Editing a minibinder against a DUF4178 domain-containing protein

The starting design was a helical minibinder of 83 residues, set against a DUF4178 domain-containing protein from an Acidobacteriota bacterium.

Target: MGMFDYLKCEYPLPDSTVQNETFQTKSLDKVLGDYTITADGRLILHAVSYESVPEEERPYYDKPEWKKPFGKICGSLTSSPTGDVEIAYHGDVRFYTSVGSLENNDYEWFEYQARFTDGKLQWVKRIEQK

Starting binder: MTFDELRAALLEVLSSGTSPEFIDIVNEIYFAISEDKSDRQKILTMGAALAKLYERDEEYREMVEGDPDIQRAVDILEDAVLQ

The predicted pose of the binder on its target:
């Protein structure tokens, strides 16, 4: 059904191995948005403007990248001058990632649950996999 | 072009069955985008999502680069976003 969103967590996780990884979450809008849980426990959406930038002002205009897939619209969607929005979320956000190689069955799954009340993080814990 | 017409155009180019995973991605994004948005906003949102996935996901990028039908679909999407 839905895809997912990307999430970074600046709040200390109970396992620093993956602190700096980019996680995925299906708990939010699921349209490939970018979210951050801040160090002080806020949930931020890094909103982008959905108005197009004029063609000649785009980062790949008249460059080799222009001819690659998506080359004409890359950057046109990141020109928002004030893209951050604090989300007054109430509920749980589950986010996950894996580290290692799935091909060799040599990977570790990391999943966390963060509880928010009125946009403020109450706790975060690692979800054990079976 | 409406958002529904964009989806139909993308799926028509992909109808040869060479790209079932890309079709699934298009449909998942299509159904996830809020009905509150205008057709223009929905088209921009789909374009942004697919471009972001292309920039960040090596497997998706390889799928797009390896399939001429997906590349034609991306051309249609780009034209819709830029218009």
């Amino acid at each position: 059904m839905g895809m997912f969103d990307y999430l970074k967590c600046e709040y200390p996780l109970p396992d620093s191995t993956v602190q700096n990884e980019t996680f995925q979450t299906k708990s939010l809008d699921k349209v490939l948005g970018d979210y951050t849980i801040t160090a002080d426990g806020r949930l931020i959406l890094h909103a982008v403007s959905y108005e197009s930038v004029p063609e000649e002002e785009r980062p790949y205009y008249d460059k080799p990248e222009w001819k690659k897939p998506f080359g004409k619209i890359c950057g046109s969607l990141t020109s928002s001058p004030t893209g951050d929005v604090e989300i007054a979320y109430h509920g749980d956000v589950r986010f996950y990632t894996s580290v290692g190689s799935l091909e060799n069955n040599d990977y570790e799954w990391f999943e966390y649950q963060a509880r928010f009340t009125d946009g403020k993080l109450q706790w975060v814990k690692r979800i054990e996999q079976k | 072009m409406t958002f529904d017409e964009l989806r139909a155009a993308l799926l028509e180019v992909l109808s040869s069955g060479t790209s079932p995973e890309f079709i699934d991605i298009v449909n998942e994004i299509y159904f996830a985008i809020s009905e509150d948005k205008s057709d223009r906003q929905k088209i921009l949102t789909m374009g942004a999502a697919l471009a972001k996935l292309y920039e960040r996901d090596e497997e998706y990028r390889e799928m797009v680069e390896g399939d001429p039908d997906i590349q034609r679909a991306v051309d249609i999407l780009e034209d819709a976003v830029l218009q």

Every structure and effect described here came from computer prediction, with nothing measured. The binder's third helix lay across target Y6, L32, Y50 and F70, with binder K52 and R56 forming salt bridges to target D34. Its fifth helix covered target residues P69 to I73, and its second touched target G2 and M3. Each round edited the best design so far, called the baseline.

Round 1. A48K/V74F made the modelled interaction much weaker. Binder A48 had grazed target L77, and V74 had rested on target P69 and F70. The larger side chains may have crowded these spots, but the variant had no reliable placement to inspect.

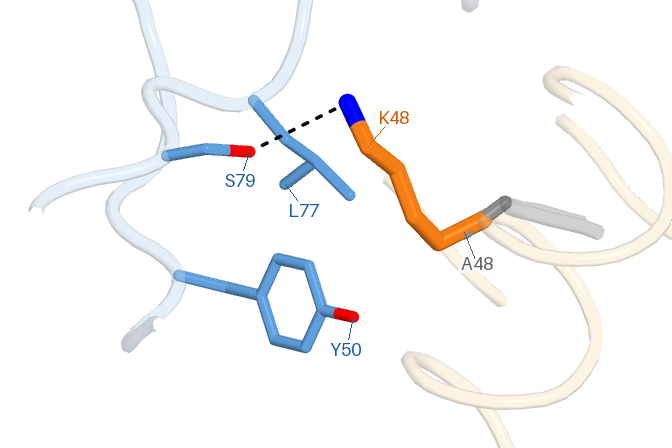
A48K near target Y50, L77 and S79, with the old side chain gray, the new one orange and target residues blue. Only one of the repeated predictions is pictured each time, with dashes for its possible hydrogen bonds; the text goes by what most predictions agree on, which may be fewer bonds.

Round 2. With A32W/Q41I/L50V/L77Y, the modelled interaction weakened sharply. Binder L50 and L77 had both pressed against target F70, while A32 skimmed target K30 and V31, and Q41 skimmed target Y50. Reshaping both leucines may have spoiled the fit around F70, although no dependable complex emerged.

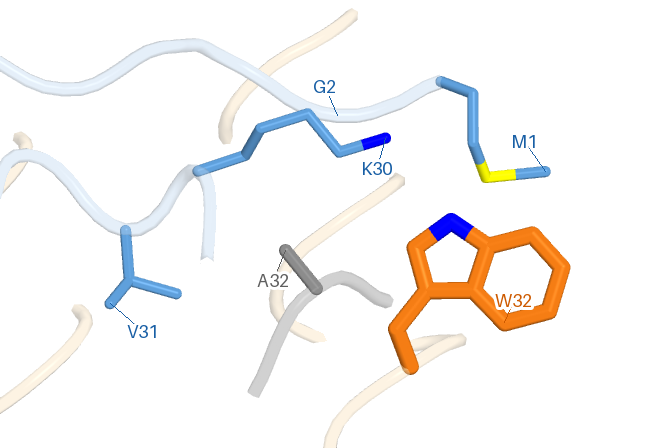
A32W, overlaid on the earlier pose, with target M1, G2, K30 and V31.

Round 3. L44A/Y54M also left the modelled interaction far weaker. Binder L44 had lain against target Y50, and Y54 against target P69 and F70. Losing a leucine's bulk and an aromatic ring plausibly removed hydrophobic packing at both sites; the binder's position became uncertain.

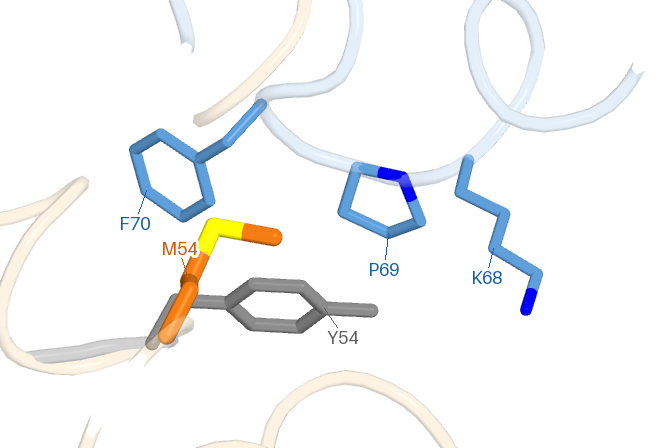
Y54M, superimposed on the earlier pose, with target K68, P69 and F70.

Round 4. The single edit D57Q greatly weakened the modelled interaction. Binder D57, in the loop after the third helix, had no lasting contact with the target, so the contacts could not explain why the variant lacked a convincing pose.

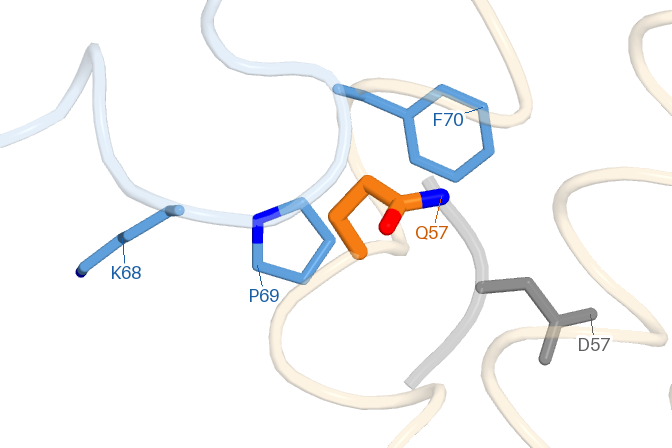
D57Q, placed on the earlier pose, with target K68, P69 and F70.

Round 5. D36E made the modelled interaction stronger and entered the baseline. Neither acid at this binder loop position touched the target consistently. Elsewhere, binder A48 gained packing on target V48 while other packing was lost, leaving no clear explanation.

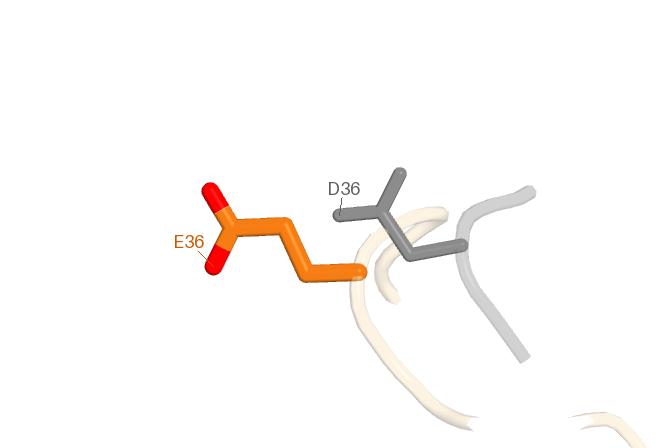
D36E, with no target residue near enough to draw.

Round 6. After R56D, the modelled interaction was much weaker. Binder R56 had leaned on target Y6 and paired with target D34. The shorter aspartate scarcely reached Y6 and lost the salt bridge, and its negative charge probably repelled D34.

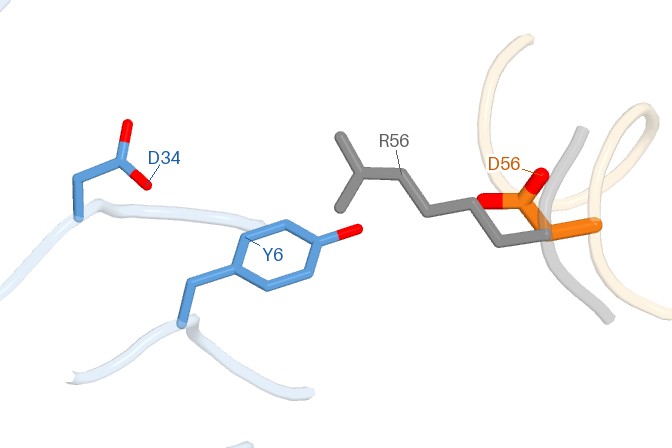
R56D with target Y6 and D34.

Round 7. A49G/Y60W/E78P/L82F brought a large drop in modelled strength. Binder A49 had touched target L32, E78 had hydrogen-bonded to the target backbone from F70 to K72, and L82 had met target R58 and I73; Y60 had no regular partner. Glycine and proline both tend to destabilize helices, a possible cause, but no trustworthy pose remained.

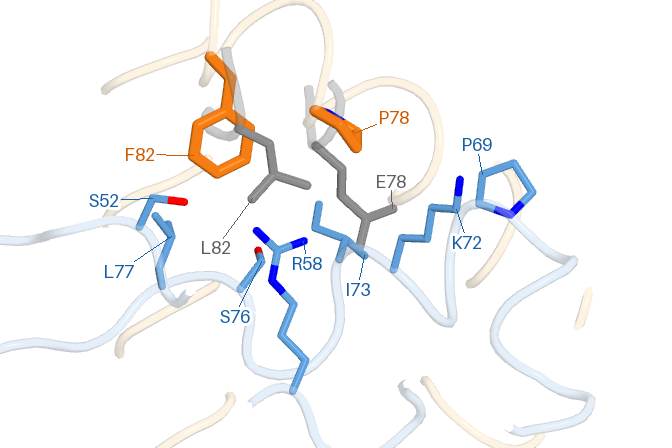
E78P and L82F with target S52, R58, P69, K72 and I73.

Round 8. Under I29Y/L44V/A48Q/A49V, the modelled interaction became far weaker. Binder Y29 and V44 kept their predecessors' partners, target M3 and Y50. Binder Q48 traded target V48 for L77, and V49 added target V31 to L32. However, binder I25 lost its packing on target M3, and E28 its hydrogen bond to that residue's backbone, suggesting a poorer fit there.

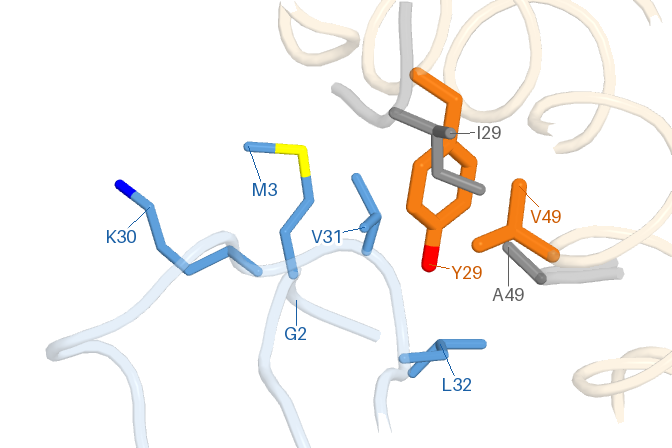
I29Y and A49V with target G2, M3, K30, V31 and L32.

Round 9. K52E/L82F strengthened the modelled interaction, and both edits were carried forward. Binder K52 had bonded to target D34 and the backbone of L32; E52 instead hydrogen-bonded to target Y6 and packed against Y6 and L32. Binder F82 kept leucine's partners, target R58 and I73, and added S52, K72 and S76. The broad ring seemed to fill this site better, though the round could not divide the credit.

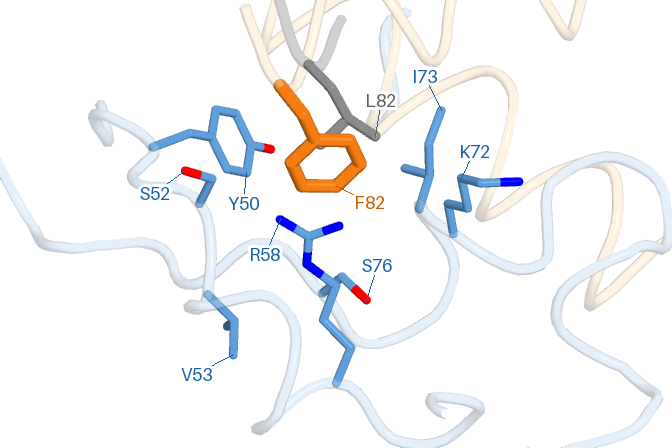
L82F among target S52, R58, K72, I73 and S76.

Round 10. The modelled interaction fell steeply with L44P/L77Q. Binder L44 had covered target Y50, and binder L77 had nestled against target F70 and I73. Proline probably strained the third helix, while glutamine put a polar group on an oily patch. The binder could not be placed with confidence.

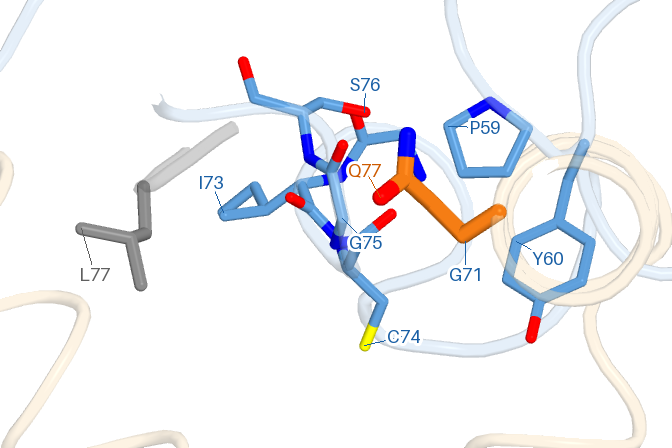
L77Q, overlaid on the earlier pose, with target G71, K72, I73 and C74.

Round 11. L53M/E59Q/V74L/F82L gave a much weaker modelled interaction. Binder M53 sat more firmly on target M3 and L32, but Q59 lost target M1 and L74 lost target P69. Binder L82 picked up target W66 while releasing S52, I73 and S76. Any of these losses could have contributed.

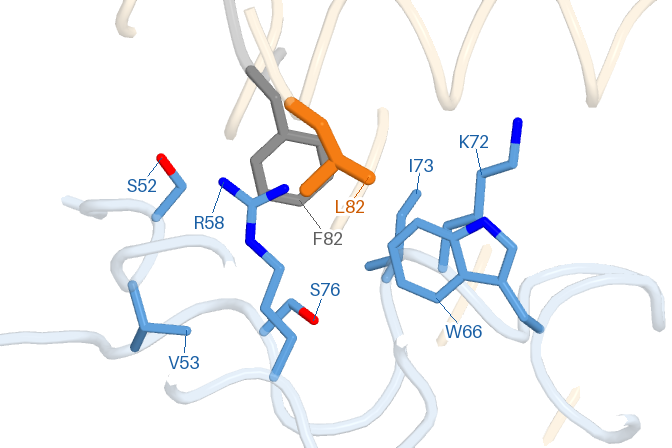
F82L with target S52, R58, W66, K72, I73 and S76.

Round 12. D57Q, tried on the newer baseline, again weakened the modelled interaction greatly. Binder D57 had only brushed target M1, and Q57 found no steady partner. The binder shifted and its I25 came off target M1, but the local contacts did not reveal why.

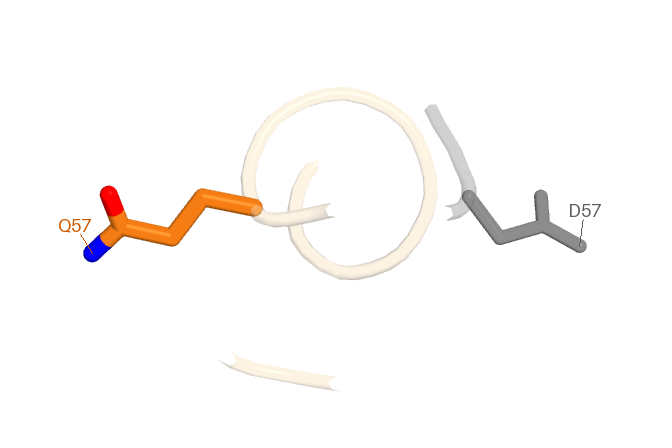
D57Q, with the old binder laid onto the new pose and no target residue close enough to show.

Round 13. L77R alone made the modelled interaction far weaker. Binder L77 had packed against target F70 and I73, and its replacement yielded no credible pose. As with tyrosine and glutamine earlier, a more polar side chain probably suited this hydrophobic surface poorly.

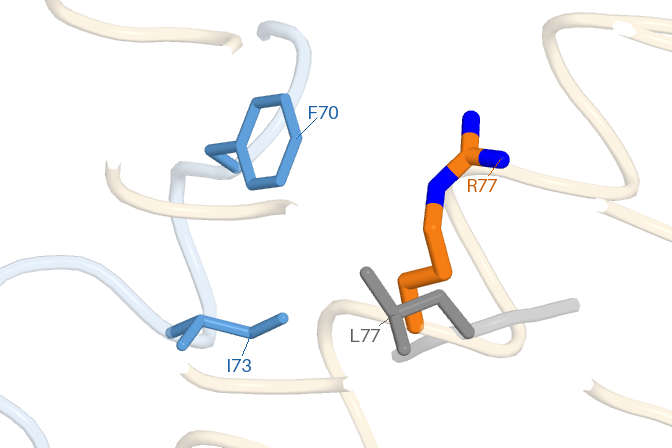
L77R, superimposed on the earlier pose, with target F70 and I73.

Round 14. A weaker modelled interaction followed E52M/E55L. Binder M52 still touched target L32 but lost the packing and hydrogen bond with target Y6. Binder L55 met target C74, as glutamate had. The missing bond was a plausible cause, though the edits were not separated.

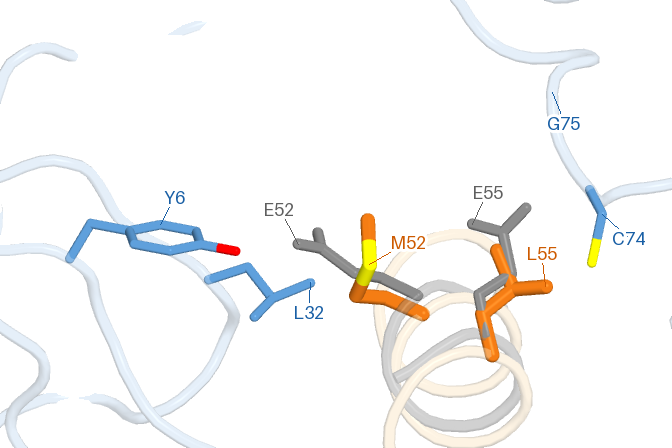
E52M and E55L with target Y6, L32, C74 and G75.

Round 15. With D57Q/Y60F/G66S/E78D, the modelled interaction grew stronger, and all four joined the baseline. Binder Q57 now hydrogen-bonded to the backbone of target G2, F60 stayed on target M1, and E21 gained packing on M1. Binder S66, like glycine, had no steady partner. Binder D78 kept target K72 and I73 but gave up backbone bonds to F70 and G71. Since D57Q alone had twice done badly, any benefit from it apparently depended on its companions.

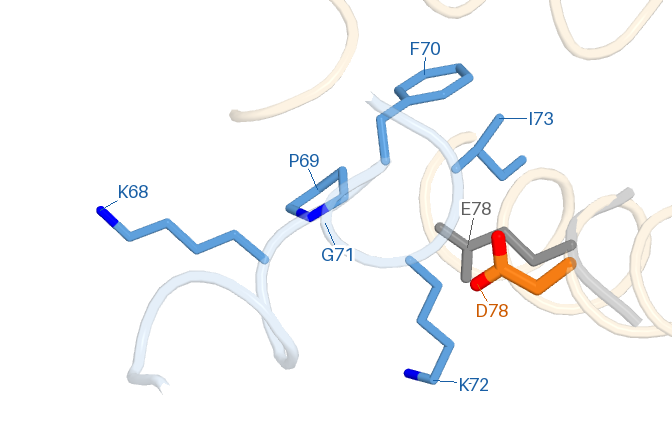
E78D with target F70, G71, K72 and I73.

Round 16. Q41E/L44A/D78E/F82L weakened the modelled interaction considerably. Binder E41 lost glutamine's hydrogen bond to the backbone of target Y50, while A44 still reached Y50 and also met target L77. Binder E78 restored bonds to the target backbone at F70 and G71, but L82 touched only target W66 and K72. The restored bonds apparently could not offset the losses.

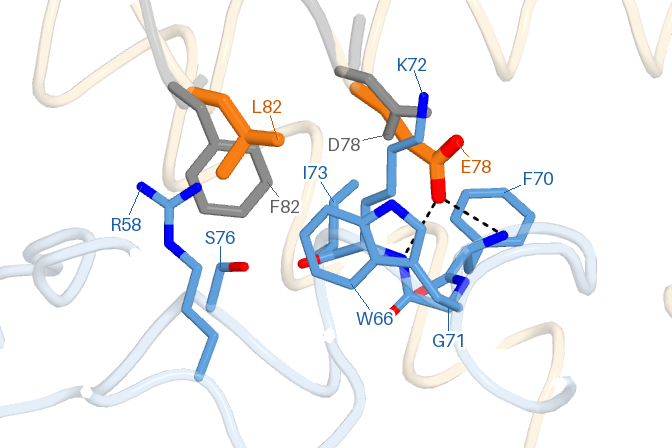
F82L and D78E with target R58, W66, F70, G71, K72 and I73.

Round 17. F82L by itself left the modelled interaction much weaker. Binder L82 retained target R58 and K72 but lost S52, I73 and S76, and a new salt bridge from binder D79 to target K72 did not compensate. This isolated the ring's value, which probably lay in its wider reach across the site.

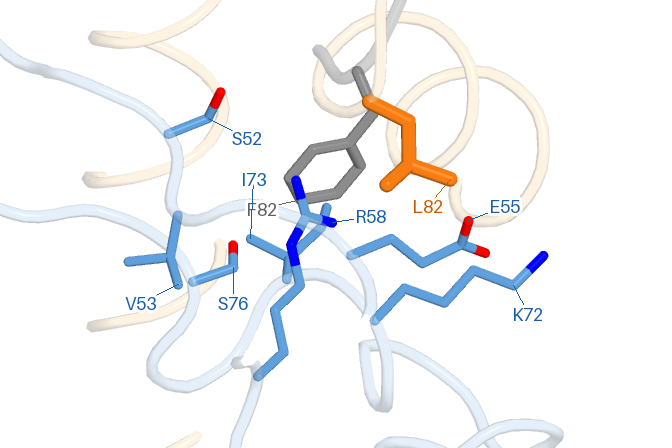
F82L with target S52, R58, K72, I73 and S76.

The design from round 15 was therefore the best overall, carrying D36E/K52E/D57Q/Y60F/G66S/E78D/L82F. Its modelled interaction was far stronger than the starting design's, and its interface was predicted with confidence.

Final binder: MTFDELRAALLEVLSSGTSPEFIDIVNEIYFAISEEKSDRQKILTMGAALAELYERQEEFREMVESDPDIQRAVDILDDAVFQ

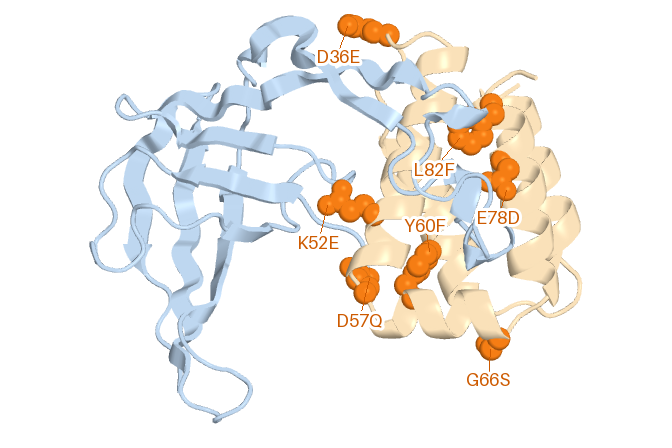
The final complex, with the target pale blue, the binder pale orange and side chains that differ from the start as orange spheres.

What did this target want from a binder? The predictions favored hydrophobic cover for target P69, F70 and I73, supplied by binder L50, Y54, V64, V74 and L77, and a phenylalanine at binder position 82 reaching target S52, R58, K72, I73 and S76. Single edits supported F82, L77 and R56 most directly. Near target Y6, the preferred pair was binder E52 and R56, both able to hydrogen-bond to the tyrosine.

With less direct evidence, the predictions also favored binder Q41 and L44 at target Y50, and nonpolar side chains such as binder I25, I29, F60 and M63 around target M1 and M3. They argued against a charged or polar side chain at binder position 77, aspartate at 56, leucine at 82, D57Q on its own and, more tentatively, proline in the contacting helices.